Biochemist: The target is a tetratricopeptide repeat protein from Bacteroidales.

Target sequence: MEQLNTIKELINQGSVEGAIQRLDQMLQTDFPGKDEAYYLRGNAYRKLGNWQQALNNYRYAIDLNPESPAQQAHQMVMDILNFFNKDMYNQ

Starting binder: SKLDRRRIERFIDRLVKILKEYDSDEYIDAFELFLEFYKLSDKEIRKFIREEFKKLVKKYFKVDSKIKDALEDVLKEMDDYEDELEDDDQ

This is the structural model for those sequences.
């Protein structure tokens, strides 16, 4: 509970590697709010530029909670990647 | 291109939907992601996005101040980015 709020703050401050390490440890256990933990790990990977891991973690969050904000984040990342894939390769 | 314009309009529509559905934590994440898209876009796409945001600010003026102010904040970030680019081209 308080651990997820602390992790959110780490991500917002740019301490994304530390946030991921804490989320990795939490996600090896059972606790309420696993969908939010996956969403936060998706956000952290996105900020690192690891788009594939961001999408993977957003999907995990969606599987646990179809109403997760990860649903919109996943779609936005997909739209961005699809948009630029064509433009970047045509140069 | 005409296809790119329709895709951009859909991106912007999704962003407005997120503003309406979520609290500040979630839509700030969406705005940050959209600004990354904006900064990666070429000059003509960036101009089109700014013009669409100006239309949306007008649309929500005296209709919904939360949405208007959020869109204005993002538009200001876009204008600041363009000012940096113009200084480099002189």
């Amino acid at each position: 509970m308080e651990q997820l709020n602390t992790i959110k703050e780490l991500i917002n401050q740019g301490s994304v590697e530390g946030a991921i390490q804490r989320l990795d440890q939490m996600l090896q256990t059972d606790f309420p709010g696993k969908d939010e933990a996956y969403y936060l790990r998706g956000n952290a990977y996105r900020k690192l530029g690891n788009w594939q891991q961001a999408l993977n973690n957003y999907r995990y969050a969606i599987d646990l909670n179809p109403e997760s904000p990860a649903q919109q984040a996943h779609q936005m990342v997909m739209d961005i990647l699809n948009f630029f894939n064509k433009d970047m390769y045509n140069q | 291109s005409k296809l790119d314009r329709r895709r951009i309009e859909r991106f912007i529509d999704r962003l407005v939907k997120i503003l309406k559905e979520y609290d500040s934590d979630e839509y700030i994440d969406a705005f940050e992601l959209f600004l990354e898209f904006y900064k990666l876009s070429d000059k003509e796409i960036r101009k089109f996005i700014r013009e669409e945001f100006k239309k949306l600010v007008k649309k929500y003026f005296k209709v919904d101040s939360k949405i208007k102010d959020a869109l204005e904040d993002v538009l200001k970030e876009m204008d600041d980015y363009e000012d940096e680019l113009e200084d480099d081209d002189q």

Structural biologist: All the structures and binding outcomes we discuss are computed, and none is measured.

Biochemist: The first step is K17Q with L33D. Binder Lys17 has no stable contact, while Leu33 nestles among target Arg46, Trp51, Met76, Val77 and Ile80. What happens?

Structural biologist: The predicted effect is strongly negative, and the binder cannot be placed reliably. Burying a carboxylate in that greasy pocket is the likely problem, though the edits aren't separated.

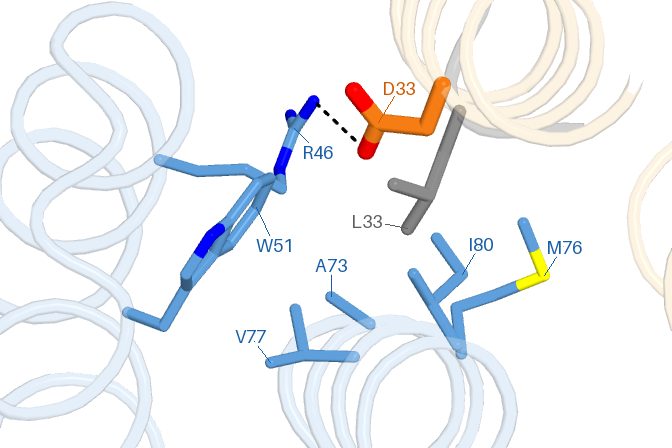
L33D is shown by target Trp51, Met76 and Ile80, with the old side chain gray, the new orange and target residues blue. In every panel, a dashed line is a polar contact in that particular model; only those that persist from model to model count as bonds in the text.

Biochemist: What about E36I? Binder Glu36 has no regular partner.

Structural biologist: The predicted effect is neutral, so the starting design remains the incumbent. Ile36 reaches target Arg46 and Trp51, but binder Leu33 loses Trp51, perhaps an even trade.

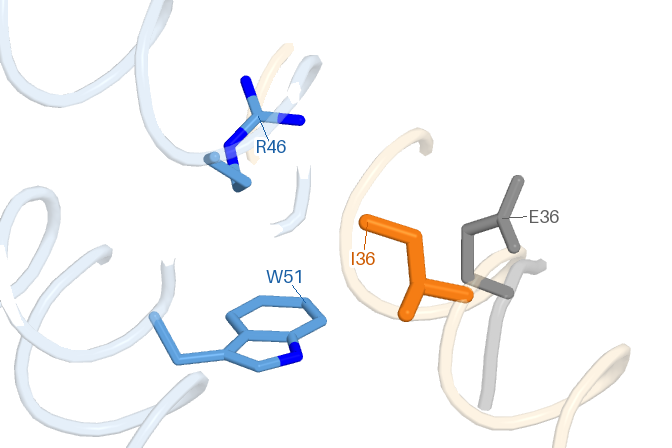
E36I is shown beside target Arg46 and Trp51.

Biochemist: Next come R7K and D29N. Binder Arg7 touches target Phe83 near Lys86, and Asp29 hydrogen-bonds to target Tyr39 and Asn43.

Structural biologist: The predicted effect is positive, making this the incumbent. Lys7 keeps the same neighbours, while Asn29 bonds to target Asn43, Arg46 and Tyr58. An amide both donates and accepts hydrogen bonds, which may suit this site, although either edit could be responsible.

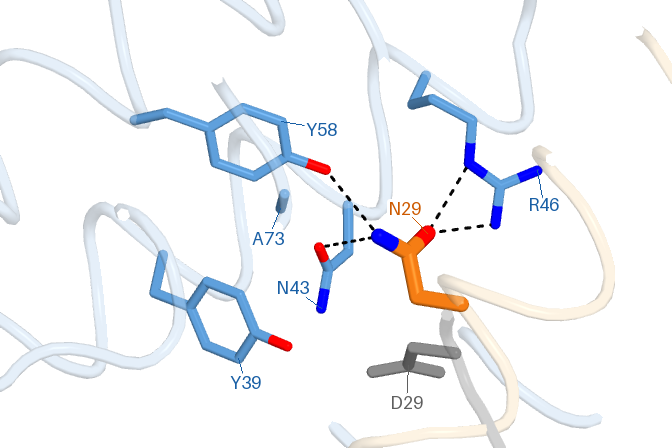
D29N appears among target Tyr39, Asn43, Arg46 and Tyr58.

Biochemist: And D4E, E26D, F37Y and F61G? Asp4 contacts target Phe83 and Lys86, Glu26 target Tyr39 and Pro69, and Phe37 target Ile80, Phe83 and Phe84. Phe61 has no steady partner.

Structural biologist: Together they have a large negative predicted effect. Glu4 disengages, Asp26 keeps Tyr39, and Tyr37 keeps only Phe83. The added hydroxyl may disturb hydrophobic packing, and Gly61 may destabilize the binder's third helix.

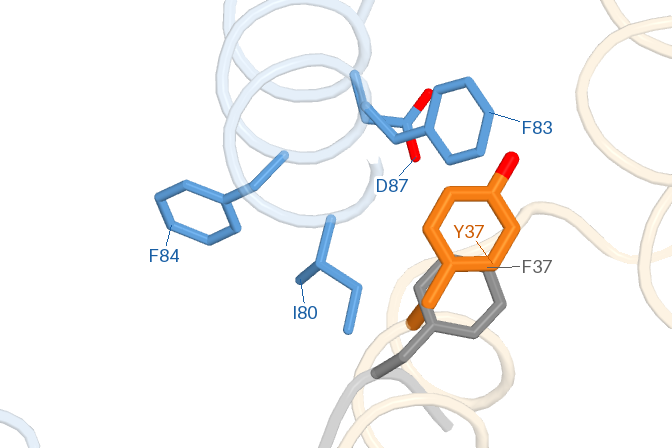
F37Y is drawn with target Ile80, Phe83 and Phe84.

Biochemist: In that helix, Ile45 rests against target Phe83. What does I45M do?

Structural biologist: Its predicted effect is negative. Met45 loses the contact, suggesting that touching Phe83 from here matters.

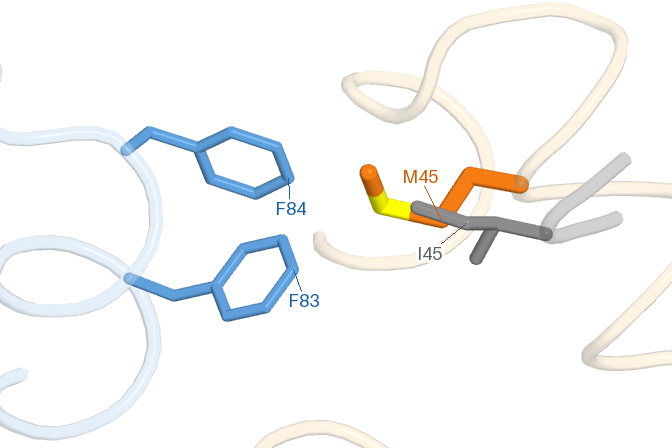
I45M is shown with target Phe83 and Phe84.

Biochemist: Y22T changes a loop tyrosine lying against target Pro69.

Structural biologist: The prediction is essentially unchanged, and the incumbent stays. Thr22 lets go of Pro69, so that contact seems dispensable here.

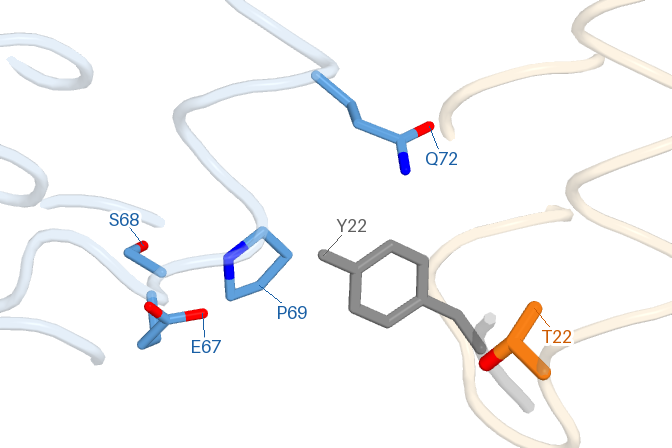
Y22T appears near target Glu67, Ser68 and Pro69.

Biochemist: Now take K20D, E26D, I45K and E51K. Glu26 contacts target Tyr39 and Pro69, and Ile45 target Phe83. Lys20 and Glu51 lack regular partners.

Structural biologist: The predicted effect is strongly positive, and all four enter the incumbent. Asp26 keeps its contacts and adds packing against Tyr39, Lys45 retains Phe83, and binder Tyr22 gains a hydrogen bond to the backbone of target Glu67. The shorter acid may seat the loop better, but no edit can be credited alone.

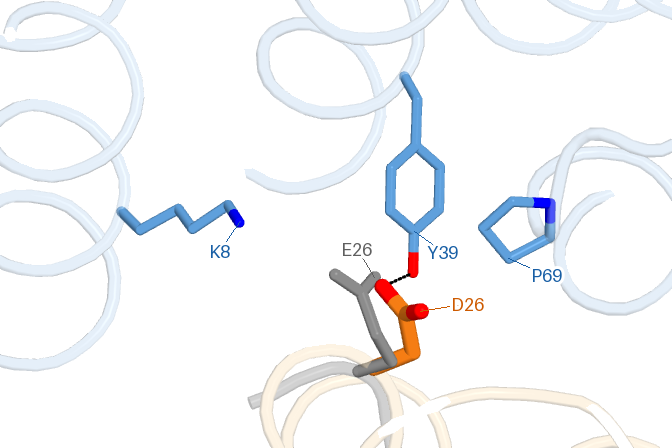
E26D is shown with target Lys8, Tyr39 and Pro69.

Biochemist: How about F11M with L33A? Phe11 covers target Met76, Asp79 and Ile80, and Leu33 meets target Arg46, Ala73, Met76 and Val77.

Structural biologist: That is predicted to be strongly negative. Met11 touches target Asp79 and Phe83, and Ala33 reaches only Arg46, probably leaving the hydrophobic centre underfilled.

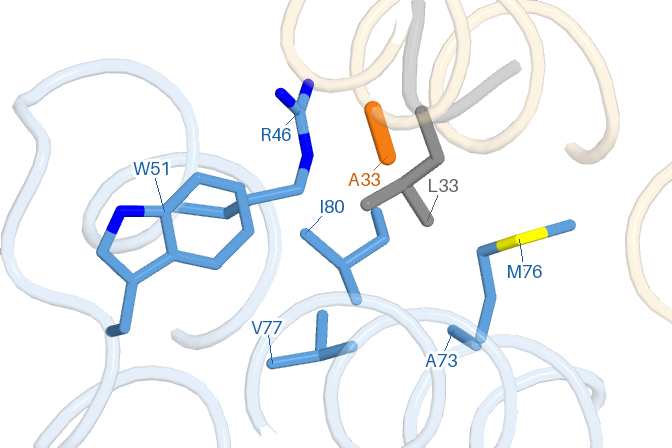
L33A is drawn with target Arg46, Ala73, Met76 and Val77.

Biochemist: And K7Y with I28N? Lys7 leans on target Phe83, and Ile28 on target Asn12.

Structural biologist: A large negative effect is predicted. Tyr7 keeps Phe83 and bonds to the backbone of target Asp79, but Asn28 only grazes Asn12. Lost packing or asparagine's low helix propensity may outweigh the new bond.

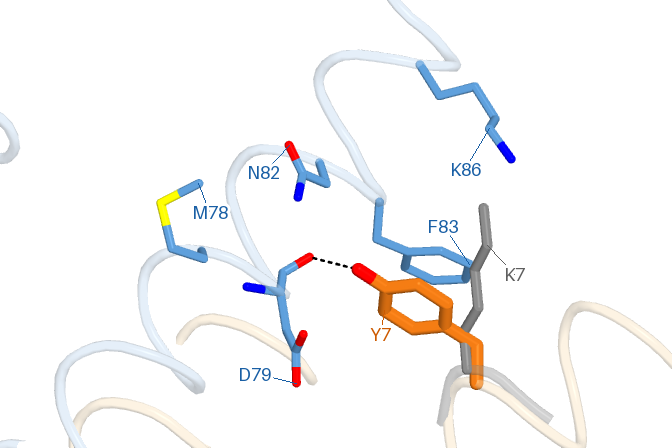
K7Y appears beside target Asp79 and Phe83.

Biochemist: The next step combines K17A, D25G, E36D and L40V. The old residues contact target Gln72, Lys8, Trp51 and Phe84 respectively, Asp25 through a salt bridge.

Structural biologist: The predicted effect is strongly negative, with no trustworthy binding arrangement. Every side chain shrinks, so several supports may vanish together.

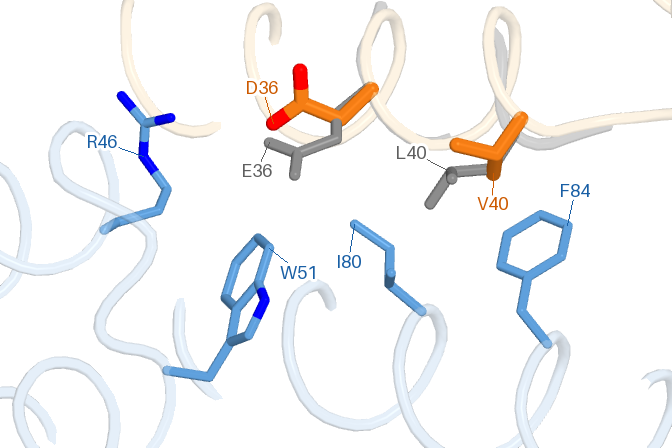
E36D and L40V are overlaid on the earlier design's pose, near target Trp51 and Phe84.

Biochemist: What of L3M with L33F? Leu3 has no lasting contact, while Leu33 sits against target Arg46, Ala73, Met76 and Val77.

Structural biologist: The pair comes out strongly negative in the prediction. Phe33 keeps all but Ala73, and binder Asn29 loses its bond to target Tyr58. The ring may be too bulky for the pocket.

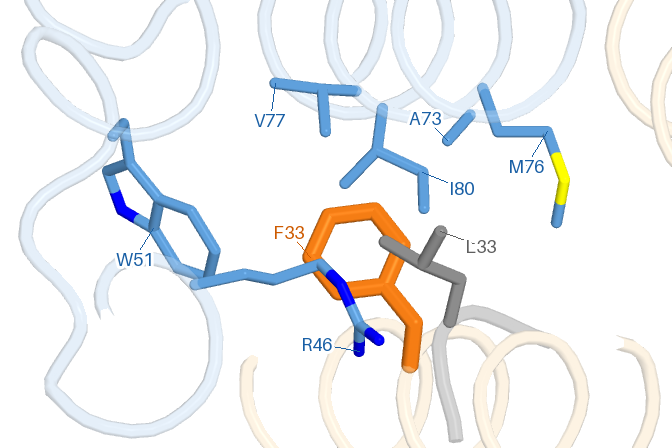
L33F is shown among target Arg46, Ala73, Met76 and Val77.

Biochemist: Then F11M with D26P? Phe11 touches target Met76, Asp79 and Ile80, and Asp26 bonds to target Tyr39 and touches Pro69.

Structural biologist: Their predicted effect is large and negative. Met11 loses Met76, and Pro26 loses Tyr39. Either loss could matter, as could proline's constraint on the backbone.

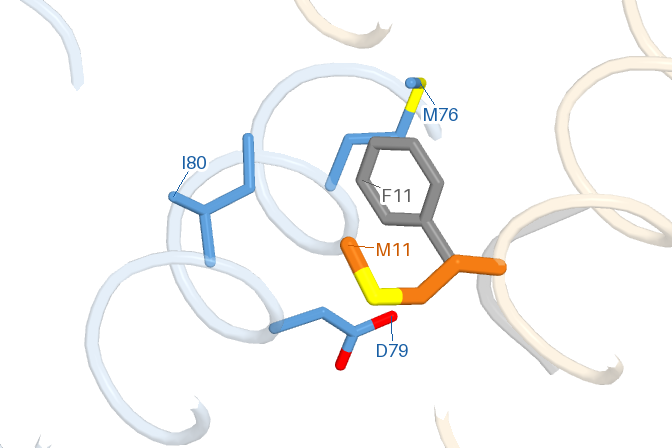
F11M appears with target Met76, Asp79 and Ile80.

Biochemist: E32L replaces a glutamate that forms salt bridges with target Arg46 and Lys47.

Structural biologist: The predicted effect is strongly negative, and the binder's placement becomes uncertain. Leucine cannot pair with those positive charges, which suggests the bridges are an anchor.

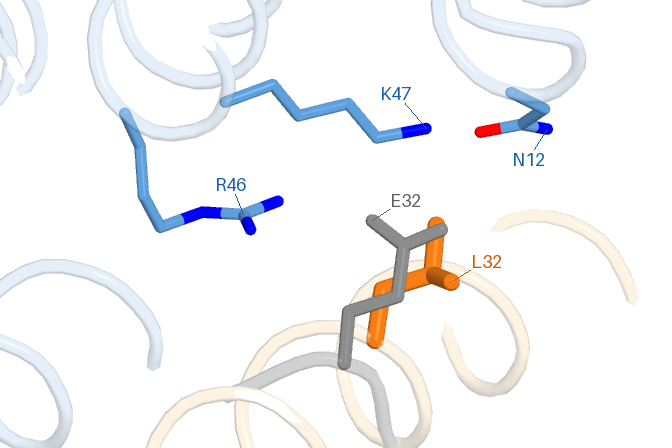
E32L is drawn beside target Arg46 and Lys47.

Biochemist: And Y27H, in the second helix? Tyr27 makes no consistent contact with the target.

Structural biologist: A positive effect is predicted, and the edit joins the incumbent. His27 has no steady partner either, so the contacts don't explain the gain.

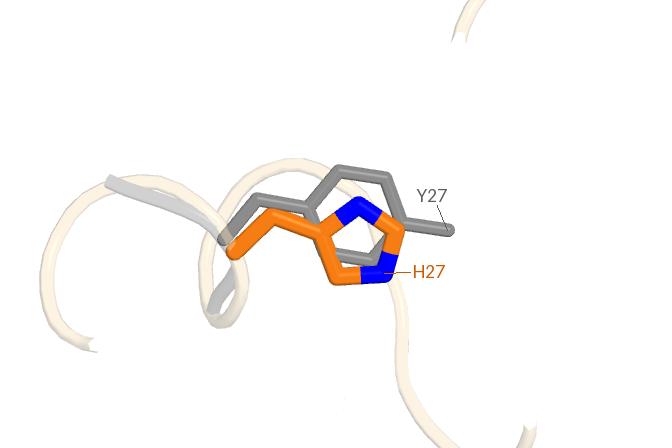
Y27H is shown with no target residue close enough to draw.

Biochemist: Consider D4E, Y22F, D26P and S41A. Asp4 touches target Phe83, Tyr22 target Glu67 through Pro69, Asp26 target Tyr39 and Pro69, and Ser41 target Phe84.

Structural biologist: The prediction is strongly negative, without a dependable pose. Phe22 and Pro26 cannot make their predecessors' side-chain hydrogen bonds, which may contribute.

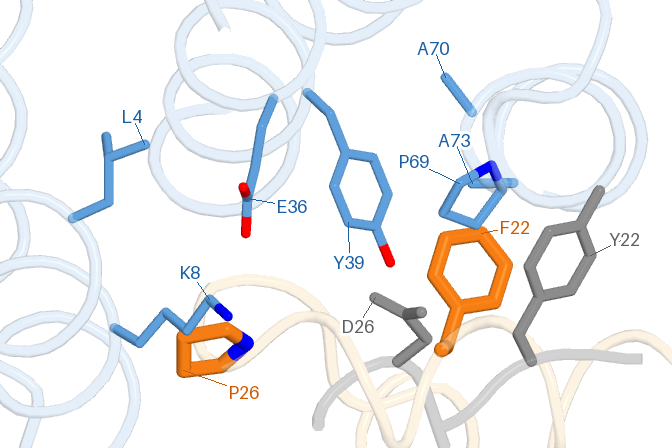
Y22F and D26P are overlaid on the earlier design's pose, near target Tyr39 and Pro69.

Biochemist: What does F11W do alone, where Phe11 meets target Met76, Asp79 and Ile80?

Structural biologist: It has a large negative predicted effect. Trp11 keeps those partners and bonds to Met76's backbone, but binder Arg14, Glu36 and Ser41 lose packing against target Asp79, Ile80 and Phe84 respectively. The larger ring may wedge the surfaces apart.

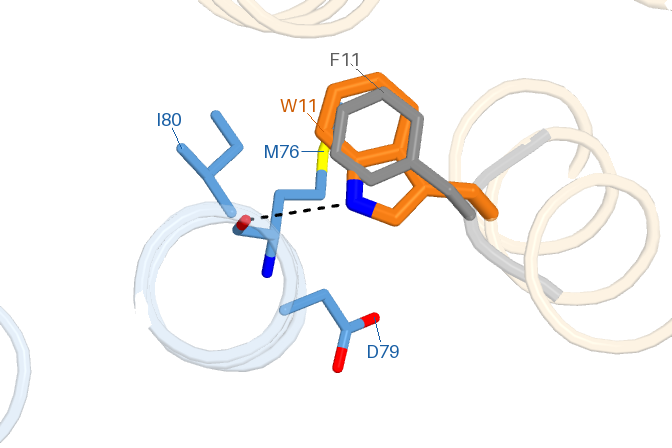
F11W is shown against target Met76, Asp79 and Ile80.

Biochemist: And K7Y with L33Q? Lys7 contacts target Phe83, and Leu33 target Arg46, Ala73 and Met76.

Structural biologist: The predicted effect is strongly negative. Tyr7 adds target Lys86, and Gln33 trades Ala73 for target Ile80. A polar amide probably suits this pocket poorly, though the tyrosine may share the blame.

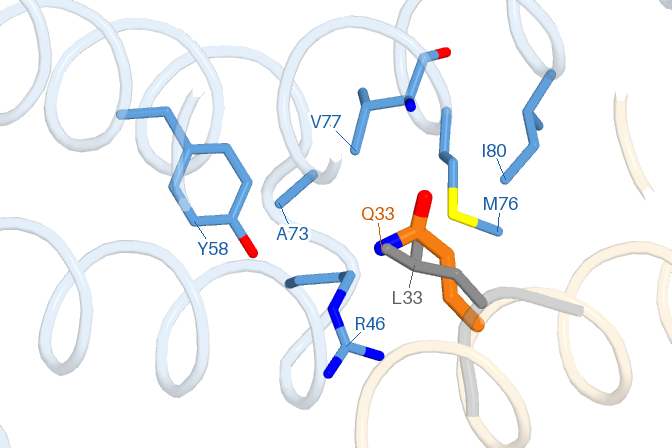
L33Q appears among target Arg46, Met76 and Ile80.

Biochemist: How do D4E and I18V fare? Asp4 lies against target Phe83, and Ile18 against target Gln72.

Structural biologist: They are neutral in the prediction, so the incumbent stands. Both new residues keep those partners, as seems reasonable for conservative edits.

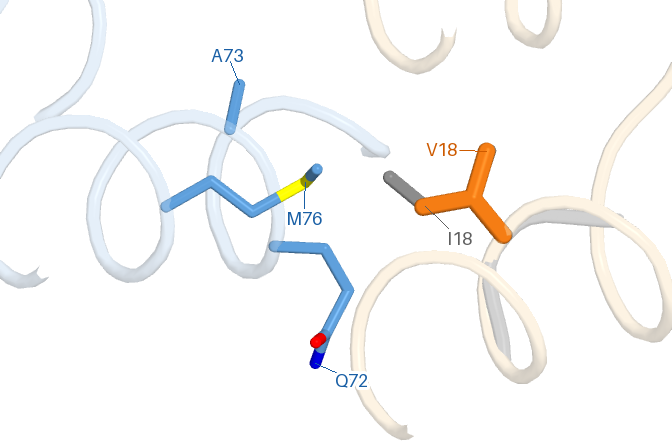
I18V is drawn with target Gln72, Ala73 and Met76.

Biochemist: And K17Q with I28M? Lys17 touches target Gln72, and Ile28 target Asn12.

Structural biologist: The predicted effect is negative. Gln17 gains a hydrogen bond to Gln72, but Met28 scarcely reaches Asn12. Packing lost there and elsewhere may cost more than the bond returns.

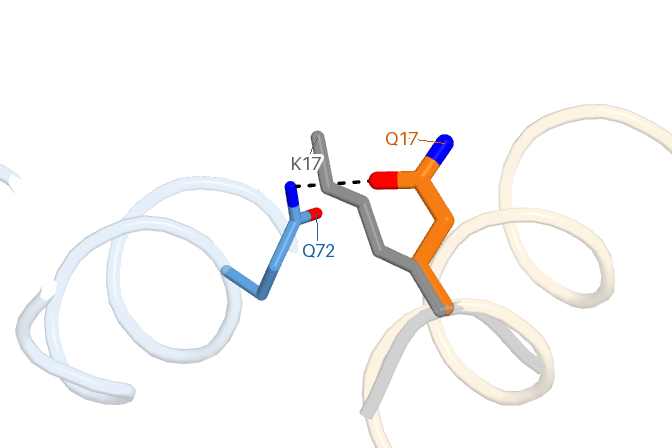
K17Q is shown beside target Gln72.

Biochemist: Which design is best overall?

Structural biologist: The incumbent carrying R7K, K20D, E26D, Y27H, D29N, I45K and E51K, whose predicted effect relative to the start is strongly positive.

Its sequence: SKLDRRKIERFIDRLVKILDEYDSDDHINAFELFLEFYKLSDKEKRKFIRKEFKKLVKKYFKVDSKIKDALEDVLKEMDDYEDELEDDDQ

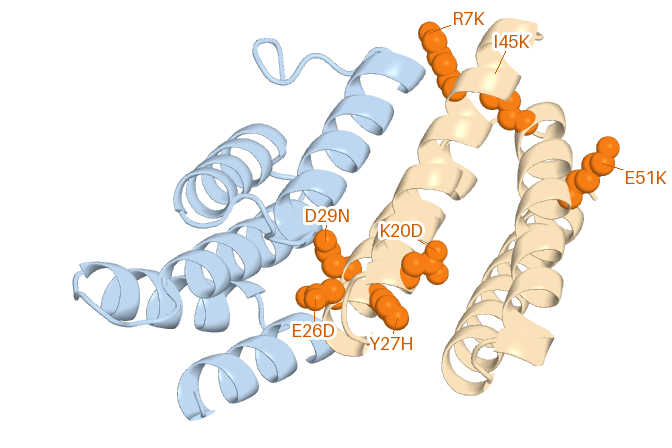
The final complex shows the target in pale blue and the binder in pale orange, with changed side chains as orange spheres.

Biochemist: So what does this target want from a binder?

Structural biologist: The predictions favor a closely fitted hydrophobic centre, with binder Phe11 and Leu33 around target Met76, and binder Phe37 and Leu40 on the patch formed by target Ile80, Phe83 and Phe84. Position 45 should keep touching Phe83, as isoleucine and lysine do.

Around that centre, they favor matched polar groups: an acid at 32 for target Arg46 and Lys47, an amide at 29 for target Asn43, Arg46 and Tyr58, and acids at 25 and 26 for target Lys8 and Tyr39. They also prefer isoleucine at 28, against target Asn12, and histidine at 27.

They argue against tryptophan or methionine at 11, a hydrophobic replacement for Glu32, and making Leu33 smaller, bulkier or polar. Many of these preferences come from combined edits and remain tentative, but an extra hydrogen bond repeatedly fails to rescue designs that lose packing.